Reading a minibinder interface on an aldolase-like domain

The target was a class II aldolase/adducin N-terminal domain-containing protein from the FCB group of bacteria. Its binding site combined a helical stretch, rich in acidic and hydrophobic side chains, with a neighbouring patch of strand and loop residues. The binder was a 94-residue miniprotein.

Target sequence: MVIQKWTAKMKPMQRPEFIETLKELNHLYRKHGRVVWSRVHNELYGGHVIFMERDFPDIQTLDTDETHSLEPDIFETKVRLLESVVPGSVVVTHYHAVDMA

Starting binder: RRRYRIRAKNPKANPSVRRFLDQIFDQLAEALKEIKKLKPGEELEVVINPDPFEGRSYVITFKKNDDGSIDVVIKLIGYTGEPKPVGVFTLEPE

Folding the sequences together gives this model.
């Protein structure tokens, strides 16, 4: 299983607008058969960092999912979402899930 | 600003593709110079990273047609496998 992690710094007082736009983005992701963002977390102390994740069974499924990134409604909504975020603060990383059983 | 007009030969070419191109204009500046030098049948290939949200790279192929129009194919560069098609459109000189 592959985990895509997205992190960014929020601009001051933009968290409510970010969350509402993210709900819209997830609606659009579902419309196009994409895996939605989940486990959305704020940093408890010290900053306005937010992070969220998407899970995939394998890397090929991730690649196929992201072919929808240029759909007009998705791309427009991503542009709006980034208006709530400090420019250059987005970090996207990918992990293999380790089976602890 | 742009000396080209997008005309869809494929229903996937749309206004958001124009906005996408505007956002990557600086990354395409050198390619735009080389596109003008293309002869009919020649191709130019450019790799860009236009989407700060997901951070993926795309390969864009420009092919000059006999009538001076330019066919554009956009493919997502996968972490594995061959690049995947995501958009197709034509640029026409104004």

All structures and binding effects here were computed, so read them as predictions rather than measurements. A script chose the edits, and each candidate was compared with its parent, the best design up to that point. Edited positions always belong to the binder.

The first candidate was Gly78Leu, at a loop glycine that only grazed the target's Asp63. The edit improved predicted binding. Leucine rested against Asp63, probably supplying contact surface that glycine, with no side chain, could not. This candidate became the parent.

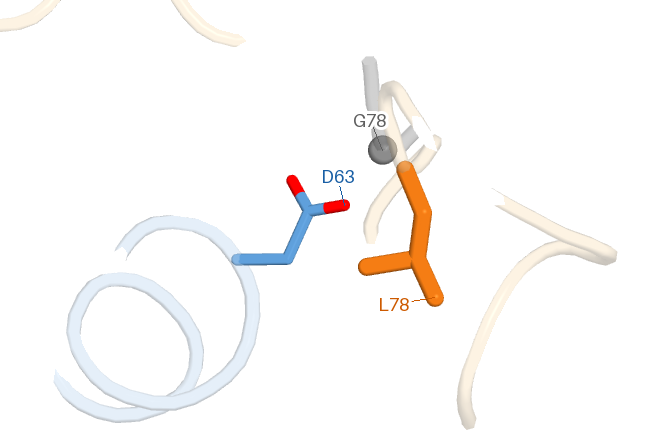
Gly78Leu beside the target's Asp63, with the old residue in gray, the new one in orange and target residues in blue. Dashes in these pictures mark polar contacts in a single prediction; some don't hold up in repeat predictions, and the text doesn't count them.

Gly87Arg changed a residue in the binder's fifth strand that had no stable contact with the target. For this variant, the computed affinity improved. Arginine lay against the target's Leu70 and hydrogen-bonded to its backbone. Its long side chain likely helped in both ways, offering a nonpolar stem and a hydrogen-bonding tip. The edit was carried forward.

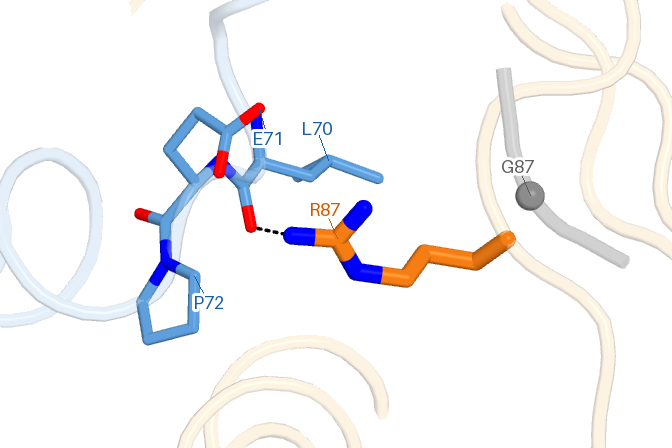
Gly87Arg with the target's Leu70, Glu71 and Pro72.

Arg56Asn+Leu78Ala altered two loop residues. Arg56 had formed salt bridges with the target's Asp63 and Glu66, while Leu78 leaned on Asp63. The resulting binder was predicted to grip less firmly than the parent. Alanine still reached Asp63, but asparagine offered only a hydrogen bond to Glu66. Losing a positive charge beside acidic residues was a plausible cause, although the smaller side chain at 78 may have contributed.

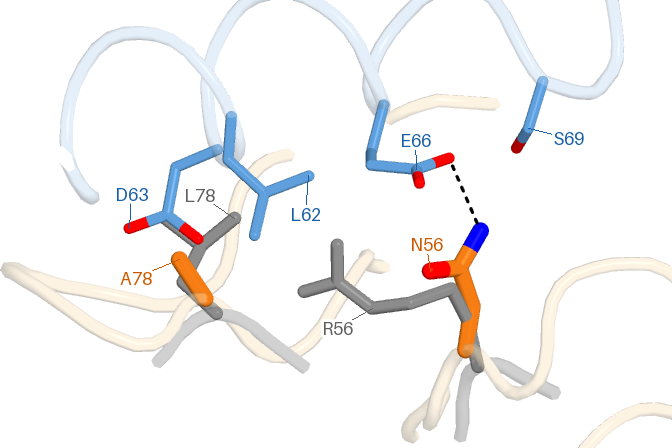
Arg56Asn+Leu78Ala with the target's Leu62, Asp63, Glu66 and Ser69.

Val86Ser replaced a fifth-strand valine that sat against the target's Thr67. Its modelled binding was judged far worse than the parent's. Serine touched the target's Leu70 instead, and the binder's Ser16 lost contact with the target's Pro72. Valine is nonpolar and favors strands, so serine may have weakened both the local fit and the strand's positioning.

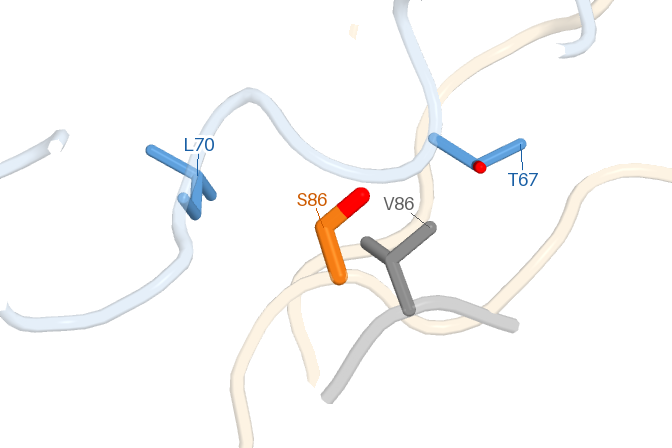
Val86Ser with the target's Thr67 and Leu70.

Tyr79Phe removed the hydroxyl from a loop residue nestled among the target's Ile59, Leu62, Asp63 and His94. Predicted binding held steady. Phenylalanine kept all those contacts, including a backbone hydrogen bond to Asp63, suggesting that the hydroxyl added little. The parent stayed in place.

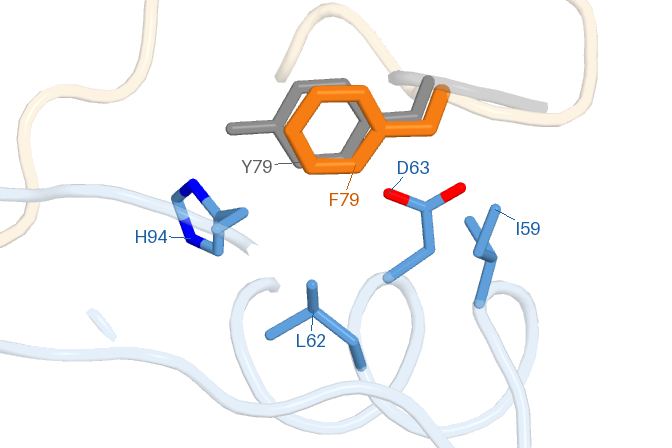
Tyr79Phe with the target's Ile59, Leu62, Asp63 and His94.

Next came Glu54Arg+Leu78Val. Leu78 touched the target's Asp63. Glu54, also in a loop, hydrogen-bonded to the target's Tyr29 and formed salt bridges with Arg34 and Lys78, though it lay near the like-charged Glu66. In the modelled complex, this variant bound far less favorably than the parent. No reliable binding arrangement emerged, so its contacts could not be read. Placing arginine near positive target residues could have caused repulsion, but the two edits were not separated.

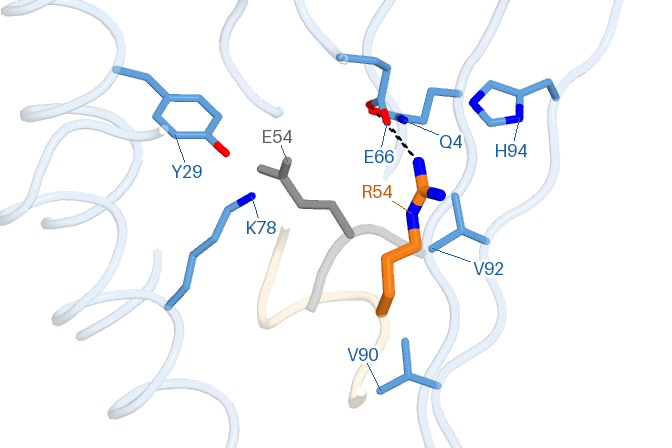
The Glu54Arg edit with target residues including Tyr29, Glu66 and Lys78.

Pro15Tyr+Ser16Trp put aromatic rings on the binder's first helix, where Pro15 skimmed the target's Glu76 and Ser16 touched Pro72. The pair had essentially no effect on predicted binding. Tyrosine remained marginal to Glu76, while tryptophan kept Pro72 and reached the target's Phe75. The added contact brought no clear benefit, and the parent was retained.

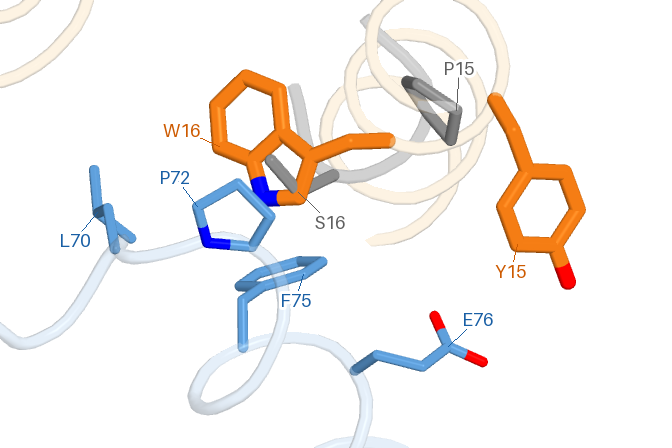
Pro15Tyr+Ser16Trp with the target's Leu70, Pro72, Phe75 and Glu76.

Phe20Leu+Phe53Leu took two rings away. Helical Phe20 lay against the target's Leu70 and Phe75, while loop residue Phe53 touched Lys78 and Leu82 and made a backbone hydrogen bond to Trp6. The computed affinity held steady. Leu20 preserved its contacts. Leu53 kept the hydrogen bond and settled among the target's Trp6, Trp37, Met52, Lys78 and Leu81, and the binder's Pro52 and Glu54 gained contacts too. This repacking may have made up for the smaller side chains, but the edits were not kept.

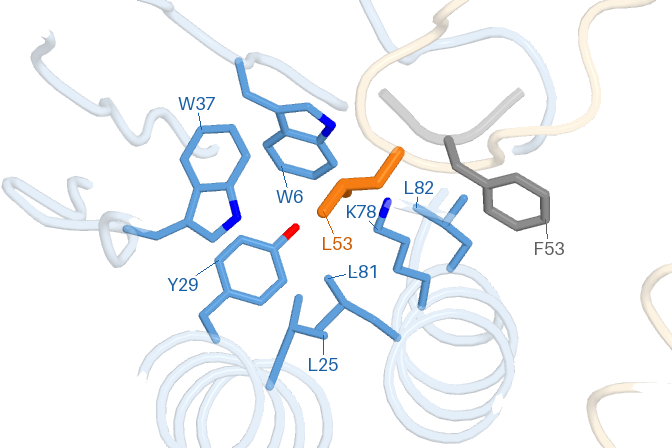
The Phe53Leu edit with target residues including Trp6, Trp37, Lys78 and Leu81.

Pro52Glu changed a loop proline that only brushed the target's Leu82 and Val90. The model had this binder holding on about as firmly as the parent. Glutamate made similarly faint contact with the target's Gly88, Val90 and Val92, so little seemed to be gained or lost.

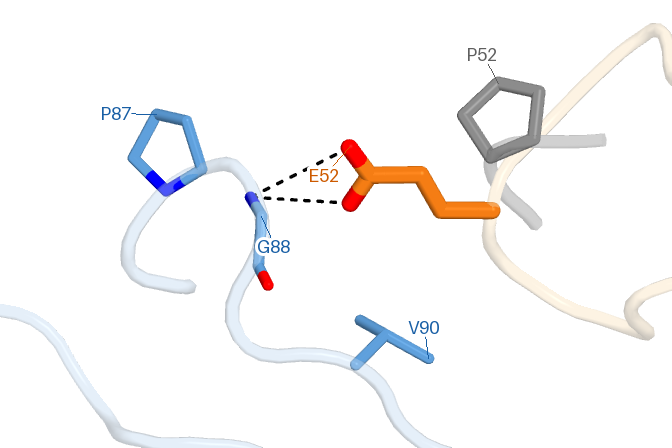
Pro52Glu with the target's Pro87, Gly88 and Val90.

Arg19Ile+Phe20Leu returned to the first helix. Arg19 lay against the target's Phe75 and formed a salt bridge with Glu76, while Phe20 touched Leu70 and Phe75. Predicted binding was judged equivalent. Leucine again kept the contacts at 20, but isoleucine made no lasting contact. The salt bridge appeared dispensable in this combination, perhaps because exposed charges are already well satisfied by water. The parent was unchanged.

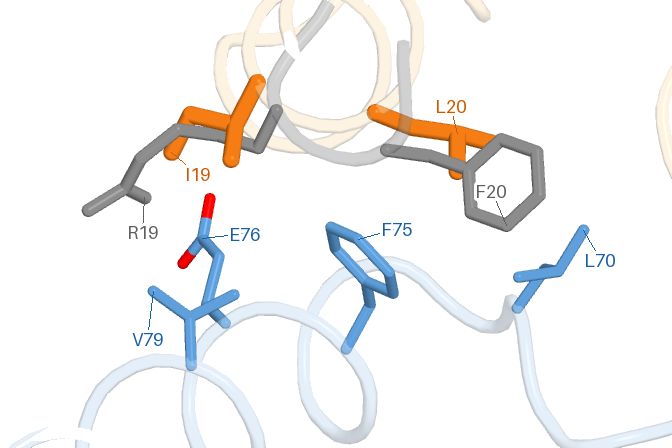
Arg19Ile+Phe20Leu with the target's Leu70, Phe75, Glu76 and Val79.

Glu54Asn neutralized the residue that paired with the target's Tyr29, Arg34 and Lys78. Modelled binding stayed level with the parent's. Asparagine only grazed the target's Glu66, Ser69 and Val92, and the binder's Tyr58 lost its hydrogen bond to Ser69. Relief of repulsion from Glu66 may have offset these losses. The glutamate stayed.

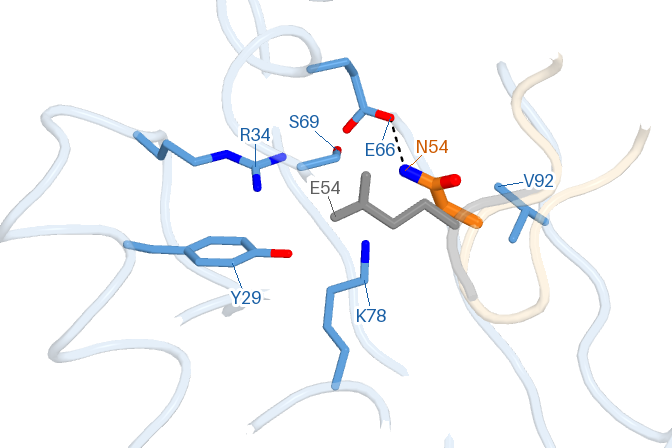
Glu54Asn with target residues including Tyr29, Arg34, Glu66 and Lys78.

Pro15Arg+Asp51Gly changed the helical proline near the target's Glu76 and a loop aspartate with no consistent target contact. In the computed complex, this variant bound more favorably than the parent. Arg15 formed a salt bridge with Glu76, while Gly51 made no steady contact. The binder's Arg19 gained the target's Val79 and Pro52 gained Phe75, although Tyr58 lost its bond to Ser69. The new charge pair was an appealing explanation, but glycine could also have let the loop settle differently. Both edits passed into the new parent.

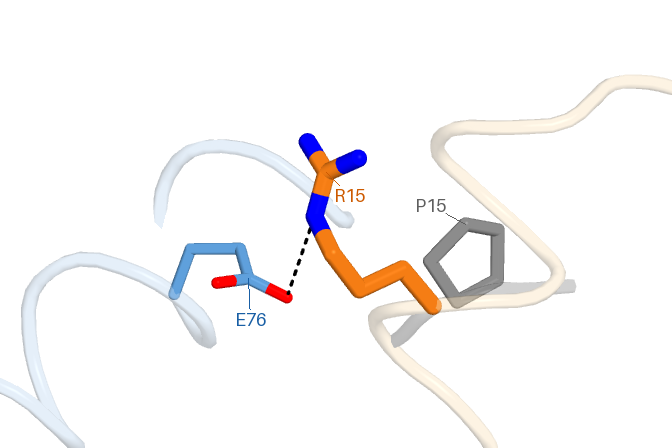
The Pro15Arg edit with the target's Glu76.

Phe53Leu was then tried alone. In this parent, the ring sat among the target's Trp6, Leu25, Trp37, Met52, Lys78, Leu81 and Leu82, and the backbone hydrogen-bonded to Trp6. The edit weakened predicted binding. Leucine lost that bond and shifted toward the target's Phe75 and Val79, keeping Lys78 and Leu82, while the binder's Glu54 lost its salt bridge to Arg34. Leucine had occupied this pocket in the earlier double edit, so its fit apparently depended on the surrounding sequence.

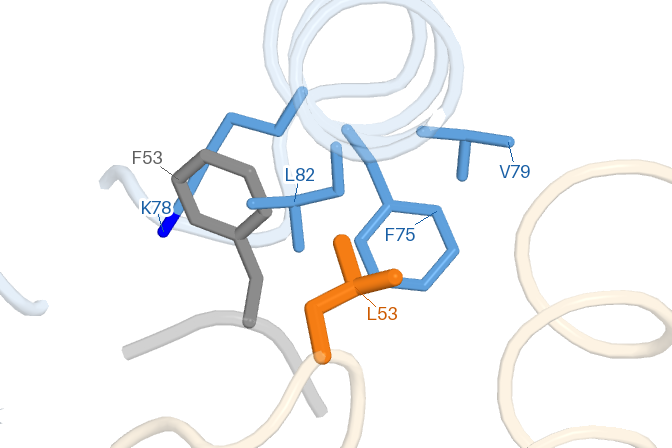
Phe53Leu with the target's Phe75, Lys78, Val79 and Leu82, the old binder overlaid on the new pose.

Glu54Asn+Val86Ser combined two familiar edits. Glu54 now bonded with the target's Tyr29, Ser69, Arg34 and Lys78, and Val86 touched Thr67 and Leu70. The computed affinity declined sharply. Asparagine made only glancing contacts, serine kept just Leu70, and the binder's first helix changed partners, with Arg19 trading the target's Glu76 for Glu83. The earlier single edits made Val86Ser the likelier culprit, though they had been tested on a different parent.

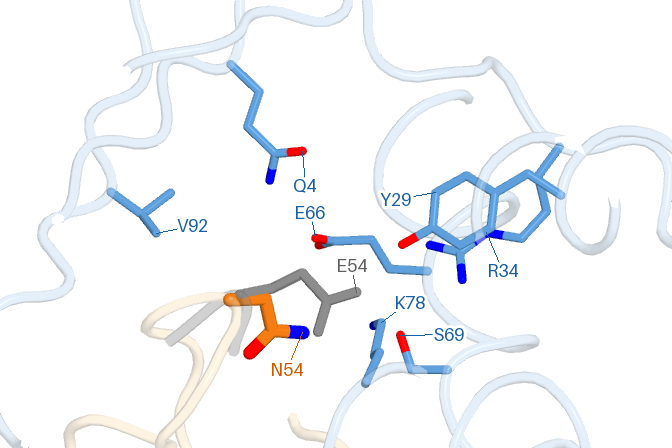
The Glu54Asn edit with target residues including Tyr29, Arg34, Ser69 and Lys78.

Arg56Tyr replaced the arginine bridging the target's Asp63 and Glu66. This binder was predicted to grip far less firmly than the parent, and the model could not place it with confidence. Like asparagine before it, tyrosine lacked a positive charge, which suggested that this acidic patch needed one. The rigid ring may also have fitted poorly.

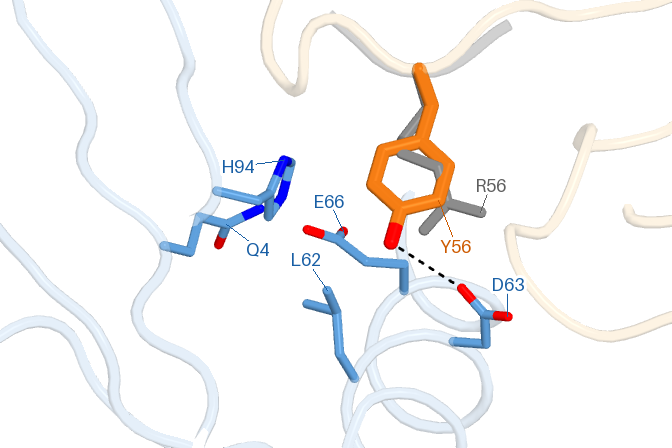
Arg56Tyr with target residues including Leu62, Asp63 and Glu66.

Pro52Glu was revisited with the proline now resting against the target's Phe75. Its modelled binding was judged far worse. Glutamate touched the target's Val90 and hydrogen-bonded to the backbone of Gly88, and the binder's Tyr58 regained Ser69. However, the binder lost the Arg15 salt bridge, Arg19's contact with Val79 and Phe53's bond to Trp6. Proline may have mattered more in this parent because it now touched the target and stiffened a loop containing Gly51.

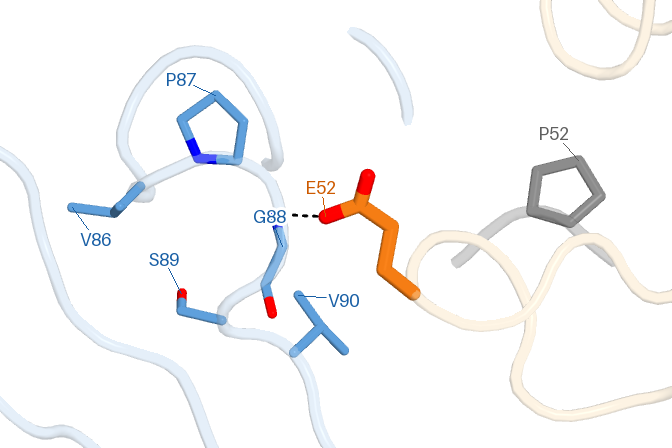
Pro52Glu with target residues including Gly88 and Val90, the old binder overlaid on the new pose.

Phe20Met altered the helical residue lying against the target's Leu70 and Phe75. Predicted binding deteriorated steeply. Methionine kept both contacts, so these alone did not explain the result. Elsewhere, the binder's Arg15 lost its salt bridge, Arg19 lost the target's Val79 and Pro52 lost Phe75. Flexible methionine may have braced the helix less well than phenylalanine or the branched leucine tolerated in earlier pairs.

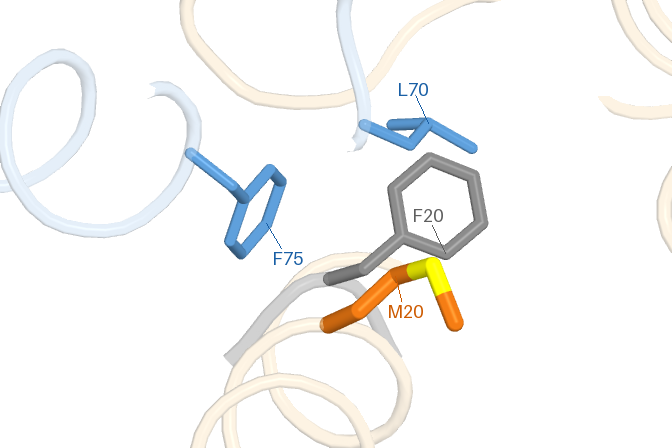
Phe20Met with the target's Leu70 and Phe75.

Lys12Ala shortened a first-helix residue that just brushed the target's Pro72. In the model, the variant bound about as favorably as the parent. Alanine was equally peripheral, suggesting that this position contributed little, and the edit was not kept.

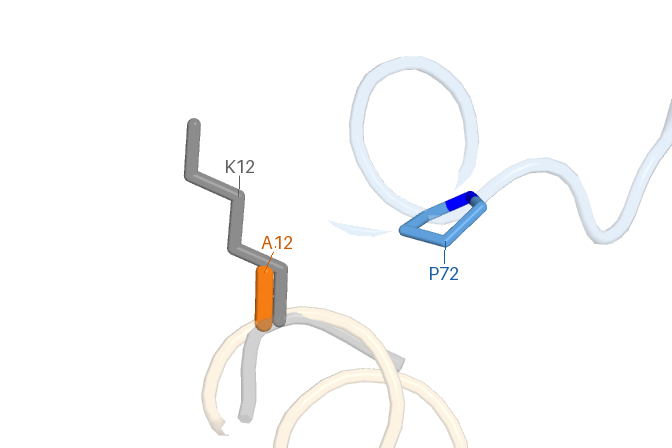
Lys12Ala with the target's Pro72.

Val86Ser was also tested alone on this parent, where valine touched the target's Thr67 and Leu70. It greatly weakened predicted binding. Serine kept only Leu70, and the first helix shifted again: the binder's Ser16 left the target's Pro72 for Phe75 and Glu76, Arg19 paired with Glu83, and Arg15 lost its salt bridge. Valine seemed to help hold the wider interface in register.

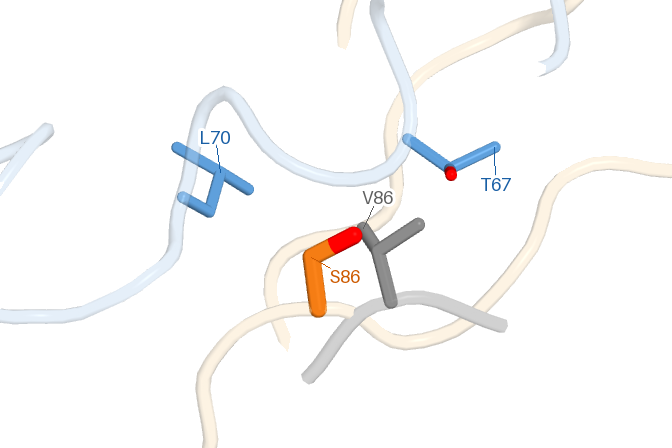
Val86Ser with the target's Thr67 and Leu70.

The best design overall carried Pro15Arg+Asp51Gly+Gly78Leu+Gly87Arg. It was predicted to bind far better than the starting design, with a confidently modelled interface.

Final binder: RRRYRIRAKNPKANRSVRRFLDQIFDQLAEALKEIKKLKPGEELEVVINPGPFEGRSYVITFKKNDDGSIDVVIKLILYTGEPKPVRVFTLEPE

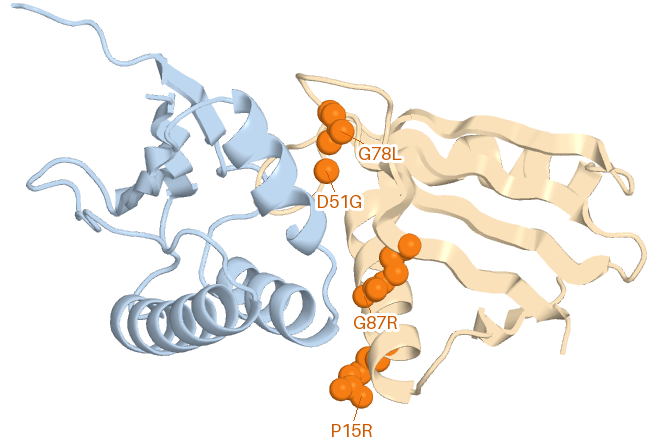
The final complex, with the target in pale blue, the binder in pale orange and side chains that differ from the start as orange spheres.

The predictions favored a nonpolar core at the interface: binder Val86 against the target's Thr67 and Leu70, Phe20 against Leu70 and Phe75, and Phe53 in the pocket around Trp6 and Trp37. Binder position 79 accepted either tyrosine or phenylalanine beside the target's Ile59 and Leu62, while leucine at 78 added useful contact with Asp63.

Around that core, the models favored arginine at binder position 56 for the target's Asp63 and Glu66, and at 87 for the Leu70 backbone. Arg15, facing the target's Glu76, was favored together with Gly51, and in that setting Pro52 was worth preserving. Position 54 tolerated a neutral asparagine on an earlier parent, but arginine there remained suspect. The predictions argued against serine at 86, methionine at 20 and uncharged replacements at 56, and against assuming that an edit harmless in one parent would be harmless in the next.